The target is a macro domain-containing protein from unclassified Caudoviricetes, and the sequence shown may be one domain of it.

Target sequence: MILKHERLSYKRGLVGNEIFMFTANSTIRANGNLVMGAGCAKSVRDFYQGIDKQFGDKIVNLQEFNTTFVKWKEQWIGAFQTKLHWQKESPLYLVRDGVEKLTRIANERPQWIFHLPCPAVNHGGQSVDDVLPLLEQLPNNVIVYSDK

Starting binder, a minibinder of 64 residues: MDEEAILRELKSIIKRQLVETAREAGISQGGGENDRLARRMDELYLMLIAVRRMIEEVERAERQ

Computed backbone of the complex, before any changes:
């Protein structure tokens, strides 16, 4: 993986070979939408209107958990699951599981660039020192963003 | 039914239970209920990880 010491911005426009990711839970509102109420998830929901319904459908209708992708108009957006219940901190086992899945997806798509904020460190309660070693196996078409 | 088919059926059951629990978590308003649901989701997801690894092991063995 490539580490960048900056914050990921979702205002980069439509870029066909690039996937912008956010960290997510797996909690579903009564209307079927994925809970996206804080952090980068809220930024994604606010920027990509209606995308919380698309991610909710992945869980509800397709039973897809951890590392899911939707196409919002012409832009691919990915959810990296760091917690299941929205109120809980992020366990390292979920980071490990998400990295395993993303590694396979990224290796299968070497022409694509995946933009991932460093998982589990802000609202997730994990230290960067504990998370970064888990991310080292990610291929170099994955860019991890950490402002530390 | 062979070993892989049994494991895939179990995976499907766990996934359906995860979805049901995820929906319950979205409508729950009590702290104690939220704690119970969070534990249930963790238990189900850890079982899902274990079953996926078992399927991968069976598939790997069948290819050798």
């Amino acid at each position: 993986m490539i580490l960048k010491h900056e914050r990921l911005s979702y205002k980069r426009g439509l870029v066909g070979n690039e996937i912008f990711m956010f960290t997510a839970n797996s909690t579903i509102r009564a209307n079927g939408n994925l809970v996206m109420g804080a952090g980068c998830a809220k930024s994604v929901r606010d920027f990509y209107q209606g995308i919380d319904k698309q991610f909710g459908d992945k869980i509800v209708n397709l039973q897809e958990f951890n590392t899911t992708f939707v196409k919002w108009k012409e832009q691919w957006i990915g959810a990296f699951q760091t917690k299941l219940h929205w109120q809980k901190e992020s366990p390292l086992y979920l980071v490990r599981d998400g990295v395993e899945k993303l590694t396979r997806i990224a290796n299968e798509r070497p022409q694509w660039i995946f933009h991932l904020p460093c998982p589990a460190v802000n609202h997730g309660g994990q230290s960067v020192d504990d998370v970064l070693p888990l991310l080292e196996q990610l291929p170099n078409n994955v860019i991890v963003y950490s402002d530390k | 039914m062979d070993e892989e088919a049994i494991l895939r059926e179990l995976k499907s059951i766990i996934k359906r239970q995860l979805v049901e629990t995820a929906r319950e978590a979205g409508i729950s308003q009590g702290g104690g209920e939220n704690d119970r649901l969070a534990r249930r989701m963790d238990e189900l997801y850890l079982m899902l990880i274990a079953v996926r690894r078992m399927i991968e092991e069976v598939e790997r063995a069948e290819r050798q």

The structures and the outcomes described here are all computed predictions of how good each interface looks, and no experiment stands behind them.

### Val19, Leu46 and Arg53

The first variant carries V19L, L46Q and R53E, and it ranks lower than the starting design, which remains the working design. Val19, on the binder's first helix, touches the target's Ile59, Gln63 and Phe65. Leu19 keeps Ile59 and reaches Val60, but loses Gln63 and Phe65. On the second helix, Gln46 stays against the target's Tyr93, as Leu46 does. Arg53 forms a salt bridge with the target's Glu100, while Glu53 makes no steady contact. A likely contributor is charge, since an acid cannot pair with Glu100 as arginine does, though the three substitutions are not separated.

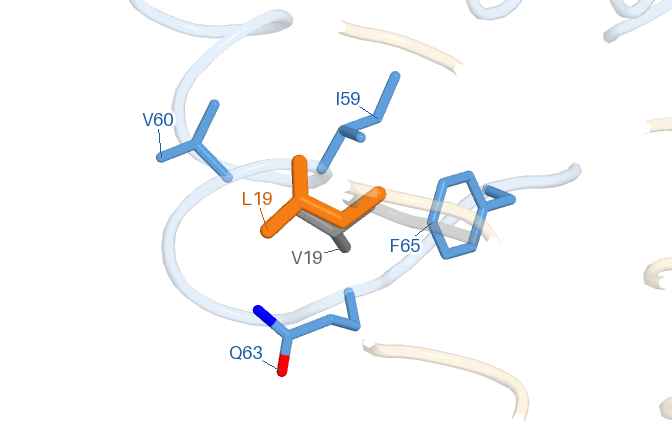
V19L in close-up, with the old side chain in gray, the new one in orange and the target's Ile59, Val60, Gln63 and Phe65 in blue. Only one of the repeated predictions is pictured each time, with dashes for its possible hydrogen bonds; the description keeps to bonds found in a majority of the models.

### Ile27 and Asp42

With I27F and D42Y together, the variant comes out behind in the prediction, and the working design stays as it is. Residue 27, near the end of the first helix, touches the target's Ala30 as either isoleucine or phenylalanine. Asp42, in the second helix, hydrogen-bonds to the target's Tyr93. Tyr42 gives that up, lies against Leu84, Lys88 and Pro91, and hydrogen-bonds to the backbone of Leu84 and His85. The binder's Ile49 also loses its contact with Tyr93. Perhaps the larger ring at position 42 disturbs the neighboring fit around Tyr93. New contacts alone do not guarantee a better interface.

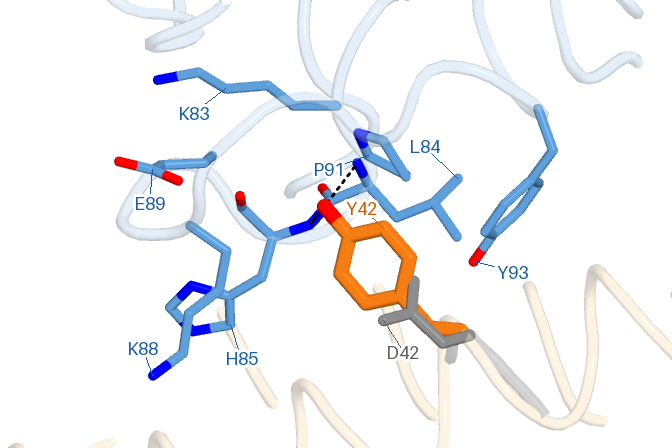
D42Y in close-up, with the target's Lys83, Leu84, His85, Lys88, Glu89, Pro91 and Tyr93.

### Gly26, Ala38 and Asp42

The next variant combines G26R, A38S and D42N, and is predicted to be strongly deleterious; none of the three is carried forward. In the working design, Gly26 lies close to the target's Thr27, Ile28 and Arg29 with only slight contact. Ala38 sits against His85 and Lys88, and Asp42 hydrogen-bonds to Tyr93. The prediction for the variant does not settle on a binding pose, so its new contacts cannot be read. One plausible reason is size and charge at position 26, where a long, positive arginine replaces a residue with no side chain, beside the target's own Arg29.

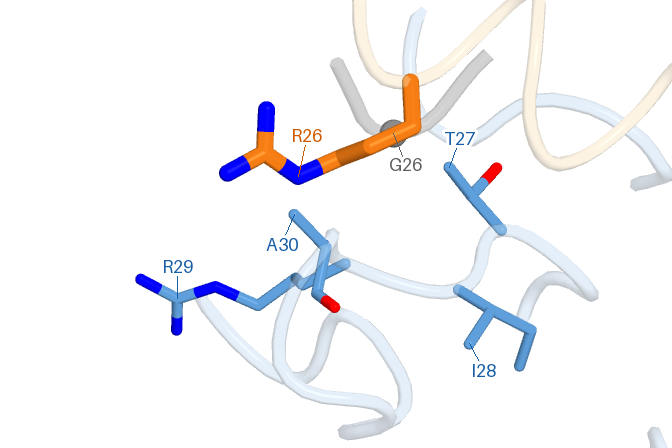
G26R in close-up, with the target's Thr27, Ile28, Arg29 and Ala30.

### Ala22 and Gly31

A22I and G31S together rank lower, so the working design is again retained. Ala22, on the first helix, hydrogen-bonds through its backbone to the backbone of the target's Ile28. Ile22 instead lies against Ser26, Ile28, Ile59 and Phe65, and that backbone bond is no longer seen. Nearby, Lys15 gains contact with Phe65 and a hydrogen bond to the backbone of Gln63, while Val19 exchanges Ile59 for Val60. Arg23 loses Ile28 and Met41 loses Ser26. The bulk of isoleucine probably costs the close backbone approach that alanine permits. Residue 31 has no steady target contact in either form, so the contacts do not show what G31S contributes.

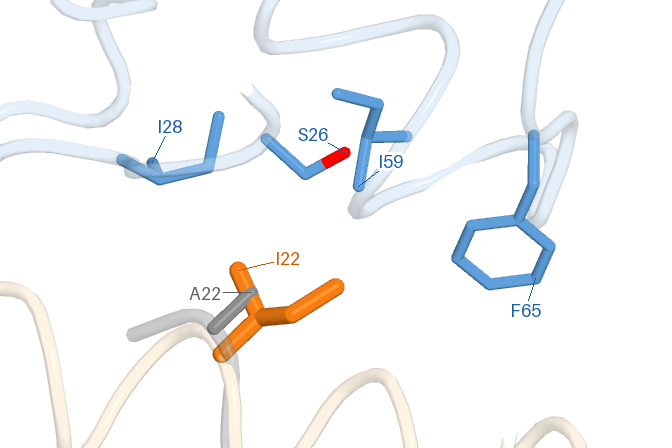
A22I in close-up, with the target's Ser26, Ile28, Ile59 and Phe65.

### Gly26 and Glu56

G26V and E56Q make a variant that is predicted to be severely harmful, and the working design does not change. Gly26 again starts with light contact to the target's Thr27, Ile28 and Arg29. Glu56, far along the second helix, forms a salt bridge with the target's Arg104. No reliable pose emerges for the variant, which leaves the fate of both contacts unknown. Glutamine is neutral and cannot form that salt bridge, and valine adds bulk where glycine has none. Either change could matter, and this variant cannot tell them apart.

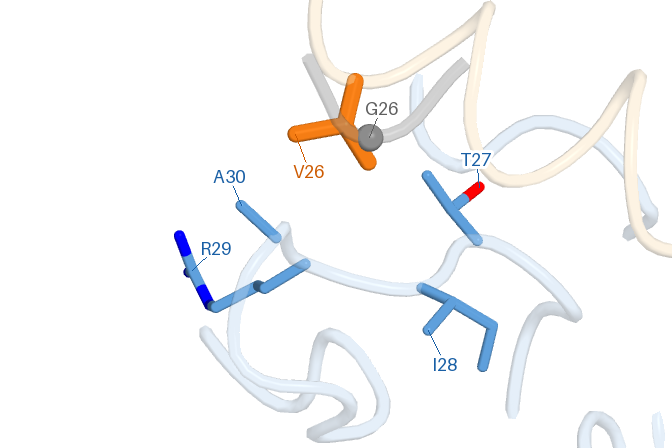
G26V in close-up, with the target's Thr27, Ile28, Arg29 and Ala30.

### Lys15 and Leu46

The variant with K15Y and L46Y ranks far lower, leaving the working design in place. Lys15, on the first helix, lies along the target's Gln63. Leu46, on the second, rests against Tyr93. Both become tyrosine, which is bulkier than leucine and lacks the charge of lysine. Because the model finds no dependable placement for this variant, there is no new contact to blame. A poor fit for one or both rings is a reasonable guess, but no more than that.

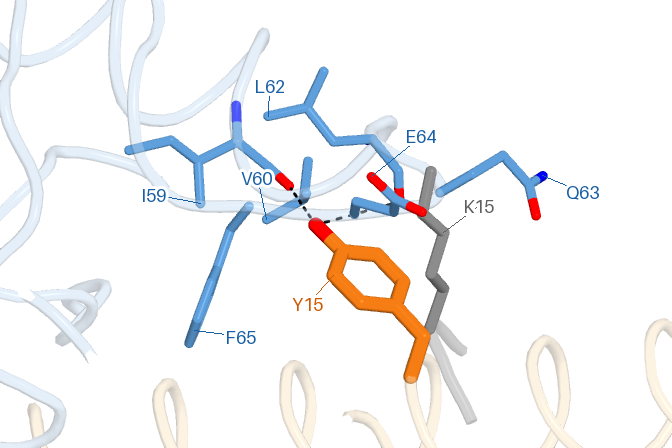
K15Y in close-up, with the target's Ile59, Val60, Leu62, Gln63, Glu64 and Phe65.

### Met41, Tyr45 and Leu46

M41T, Y45T and L46V are introduced together, and the variant falls far behind in the prediction. The working design keeps all three original residues, which are neighbors on the second helix. Met41 touches the target's Ser26, Leu84 and His85. Tyr45 lies among Phe65, Leu84, Leu94 and Asp97 and hydrogen-bonds to Asp97, while Leu46 covers Tyr93. The variant has no trustworthy pose. All three replacements are smaller, so a loss of buried surface is the likeliest explanation, with the largest reduction at Tyr45.

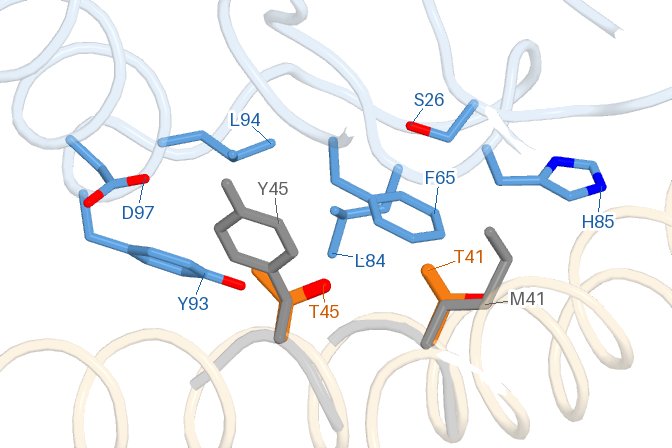
Y45T and M41T in close-up, with the target's Ser26, Phe65, Leu84, His85, Tyr93, Leu94 and Asp97.

### Leu18, Val19 and Asn34

L18A, V19L and N34S form a variant that is predicted to be highly deleterious, and nothing is carried forward. Leu18 meets the target's Phe65, and Val19 beside it meets Ile59, Gln63 and Phe65. Asn34, near the start of the second helix, sits against His85 and hydrogen-bonds to Gln87. The binding mode of the variant is not resolved with any confidence. Alanine offers Phe65 much less nonpolar surface than leucine, which may weaken this patch, but the shares of V19L and N34S remain unknown.

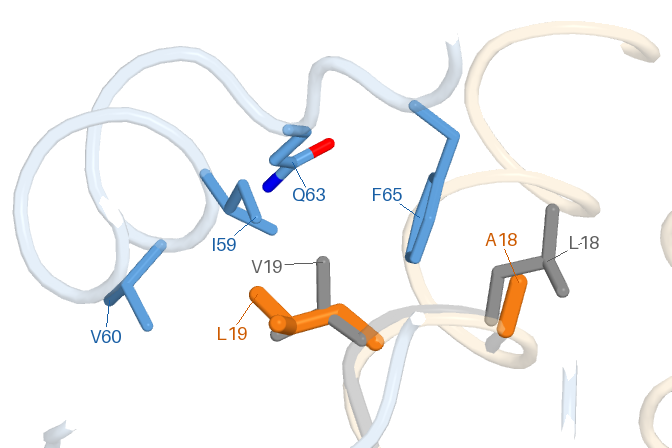
V19L and L18A in close-up, with the target's Ile59, Val60, Gln63 and Phe65.

### Lys15 and Leu37

With K15N and L37G, the variant is predicted to be very harmful, and the working design stands. Lys15 lies along the target's Gln63, and Leu37, on the second helix, has only a glancing contact with His85. The prediction again gives no firm pose. Glycine is known to loosen helices, so L37G may harm the binder's own fold more than its contact with the target. Asparagine is also shorter than lysine and uncharged, so position 15 cannot be cleared of blame.

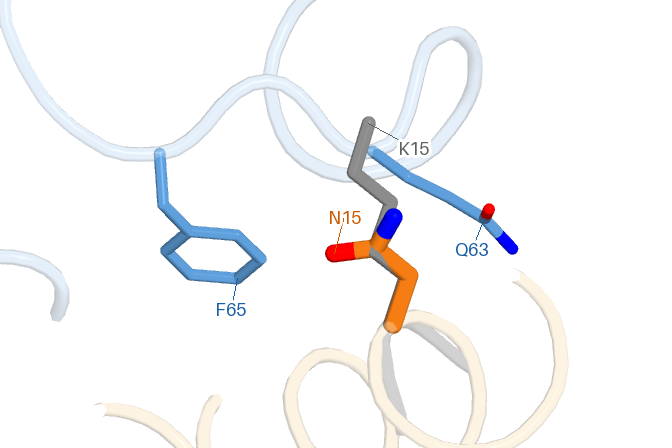
K15N in close-up, with the target's Gln63 and Phe65.

### Met41 and Arg52

The variant with M41Q and R52E ranks higher and becomes the working design, so both substitutions are carried forward. Met41 touches the target's Ser26, Leu84 and His85, whereas Gln41 keeps only Leu84. Arg52, on the second helix, forms a salt bridge with Asp97. Glu52 now has a like charge near Asp97 but forms a salt bridge with Lys101. Elsewhere, Lys15 gains a hydrogen bond to the backbone of Gln63, Arg23 reaches Val60, and Tyr45 hydrogen-bonds to Lys101. Ile27 loses Ala30, and Ala38 loses His85. The new pairing with Lys101 may help offset the repulsion, but the gain belongs to the pair of substitutions.

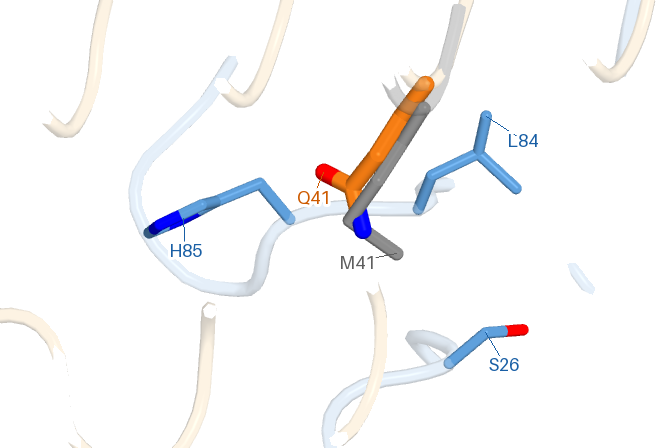
M41Q in close-up, with the target's Ser26, Leu84 and His85.

### Lys15 and Glu56

K15R and E56M together are predicted to be neutral, and the working design is left as it was. Lys15 touches Gln63 and hydrogen-bonds to its backbone. Arg15 does the same and adds a hydrogen bond to the backbone of Leu62. At position 56, the salt bridge between Glu56 and the target's Arg104 disappears, and Met56 only grazes that arginine. Arginine preserves the positive charge at position 15, which may be why it is tolerated. The result also suggests that the Arg104 salt bridge is not indispensable, unless a gain at one site hides a loss at the other.

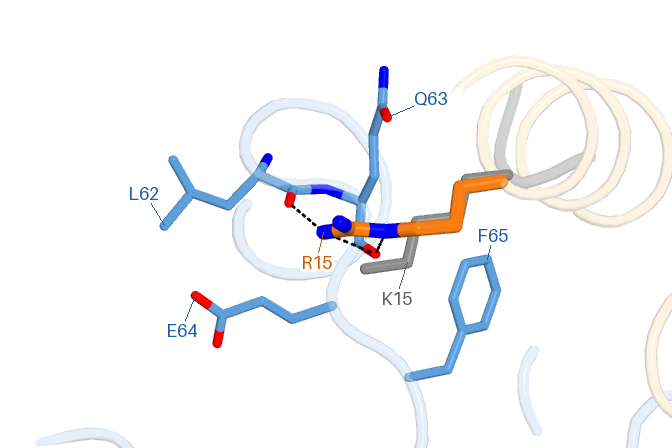
K15R in close-up, with the target's Leu62, Gln63, Glu64 and Phe65.

### Lys15, Val19 and Gln41

K15I, V19L and Q41I are combined next, and this variant comes out far behind, so the working design is unchanged. Lys15 contacts Gln63 and hydrogen-bonds to its backbone, Val19 meets Ile59, Gln63 and Phe65, and Gln41 lies against Leu84. No convincing pose is predicted once all three are replaced. Isoleucine at position 15 has no polar group with which to make the hydrogen bond to Gln63, a plausible part of the loss. The other two substitutions may also contribute.

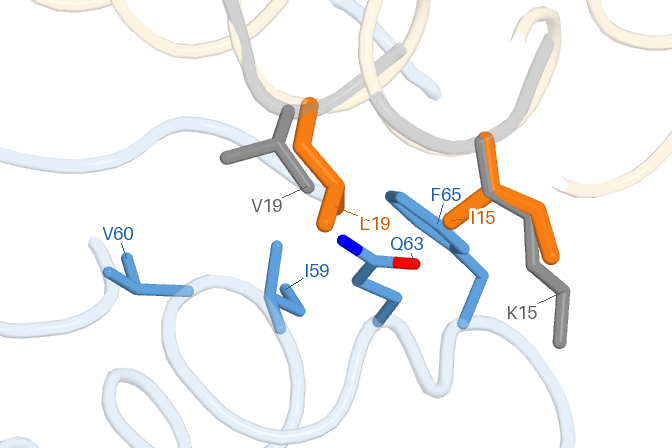
V19L and K15I in close-up, with the variant laid onto the earlier design's pose and the target's Ile59, Val60, Gln63 and Phe65 shown.

### Ile27, Asn34 and Ala38

The variant with I27M, N34R and A38S is predicted to be beneficial, and all three substitutions enter the working design. Ile27 has only marginal contact with Ala30, and Met27 has no steady contact. Asn34 sits against His85 and hydrogen-bonds to Gln87. Arg34 keeps both interactions and also lies along Gln87, despite a like charge near Lys88. Ser38 stays against Lys88, as Ala38 does. The longer reach of arginine over His85 and Gln87 is the clearest change in the contacts, although the improvement cannot be assigned to it alone.

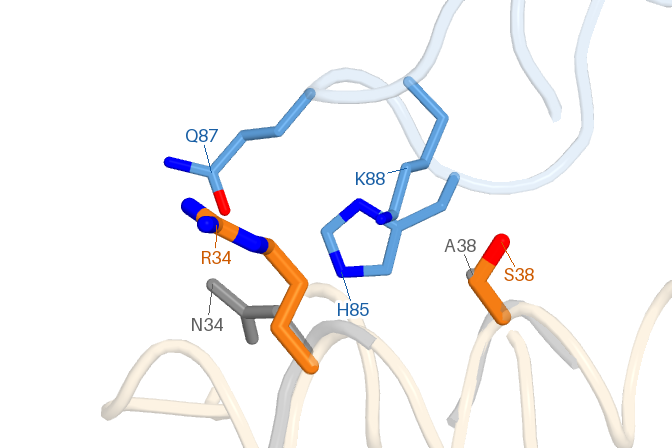
N34R and A38S in close-up, with the target's His85, Gln87 and Lys88.

### Tyr45 and Leu46

Y45F and L46K together rank far lower, and the working design keeps Tyr45 and Leu46. Tyr45 touches the target's Phe65, Leu84, Tyr93, Leu94 and Asp97 and hydrogen-bonds to Gln81, Asp97 and Lys101. Phe45 retains Phe65 and Leu84 and touches Gln81, but has none of the hydrogen bonds. Lys46 still lies against Tyr93. Gln41 gains a hydrogen bond to the backbone of Leu84, and Asp42 touches Leu84, while Ala25 loses Thr27 and His85. Phenylalanine lacks tyrosine's hydroxyl, which probably explains part of the drop; a charged lysine in place of leucine may add to it.

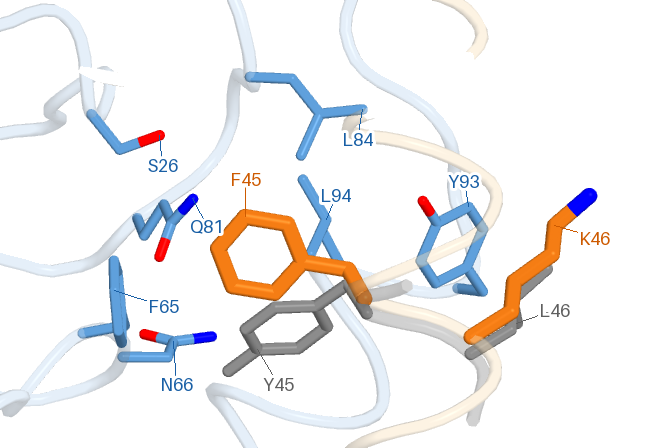
Y45F and L46K in close-up, with the target's Ser26, Phe65, Asn66, Gln81, Leu84, Tyr93 and Leu94.

### Lys15 and Arg16

The variant with K15R and R16Y is predicted to be strongly harmful, and the working design is retained. Arg15 again touches Gln63 and hydrogen-bonds to the backbone of Leu62 and Gln63. Residue 16, next along the first helix, only brushes Gln63, whether arginine or tyrosine. Away from these sites, Arg23 loses Ile28 and Tyr45 loses its hydrogen bond to Gln81. K15R is tolerated beside E56M, so suspicion falls on R16Y or on the combination. The local contacts do not explain so large a drop.

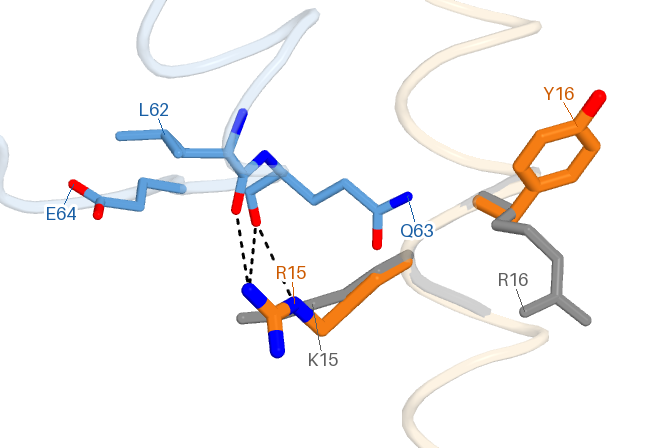
K15R and R16Y in close-up, with the target's Leu62, Gln63 and Glu64.

### Gln41 and Ala50

Q41I and A50E make a variant that ranks far lower than the working design, which therefore keeps Gln41 and Ala50. Gln41 lies against the target's Leu84, and Ala50, further along the second helix, has no steady target contact. The variant's pose is too uncertain to interpret. Isoleucine gives up the polar end of glutamine, which may matter at this site, but A50E introduces a charge at the same time. The contacts do not decide between them.

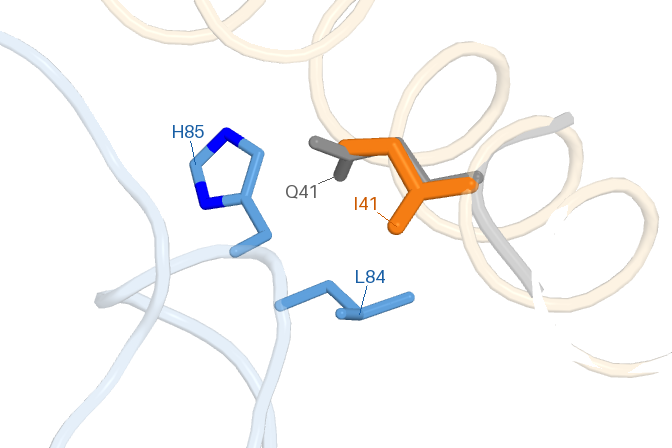
Q41I in close-up, with the variant laid onto the earlier design's pose and the target's Leu84 and His85 shown.

### The final design

The best design overall is the one carrying M41Q, R52E, I27M, N34R and A38S, and it is predicted to rank far above the starting design.

Final binder: MDEEAILRELKSIIKRQLVETAREAGMSQGGGERDRLSRRQDELYLMLIAVERMIEEVERAERQ

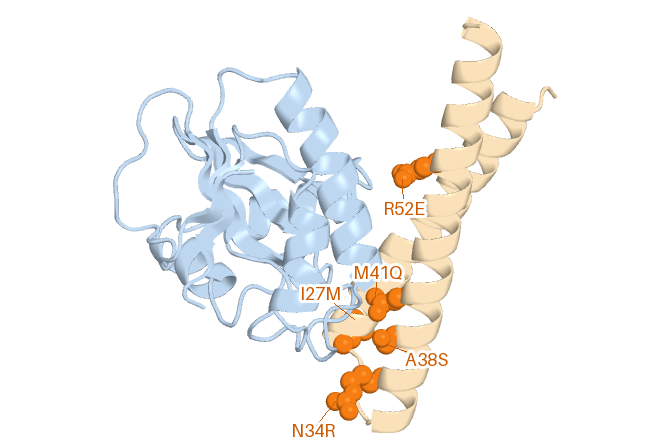
The whole final complex, with the target in pale blue, the binder in pale orange and the side chains that differ from the start as orange spheres.

### What this target wants from a binder

The predictions favor a binder whose two helices do different work. On the first, Leu18 and Val19 offer modest nonpolar side chains to the target's Ile59 and Phe65. Every variant with V19L does worse, though always with other substitutions present. Position 15 favors a long, positive side chain that can reach the backbone near Gln63: arginine is tolerated in one pairing, while tyrosine, asparagine and isoleucine appear only in variants that fall far behind. Small residues suit positions 22 and 26, where the helix runs close to Ile28.

On the second helix, Tyr45 is the central residue, and its ring and hydroxyl both appear useful among Phe65, Leu84, Leu94, Asp97 and Lys101. Leu46 is best left nonpolar and leucine-sized against Tyr93, and Asp42 is best kept for its hydrogen bond to that same tyrosine. Position 34 favors a polar side chain with reach toward His85 and Gln87, and arginine does well there. Glutamine is favored at position 41 and glutamate at position 52, where it can pair with Lys101, but these two are only seen arriving together. Glu56 pairs with Arg104, yet its loss can be tolerated in at least one combination.

The predictions advise against bulk at Gly26, shortened side chains across the Tyr45 region, and glycine within the second helix. They also caution against judging a substitution by its new contacts alone, since D42Y and A22I both gain contacts in variants that rank lower. Most of these lessons come from combined substitutions, so they are best held as well-founded expectations rather than settled rules.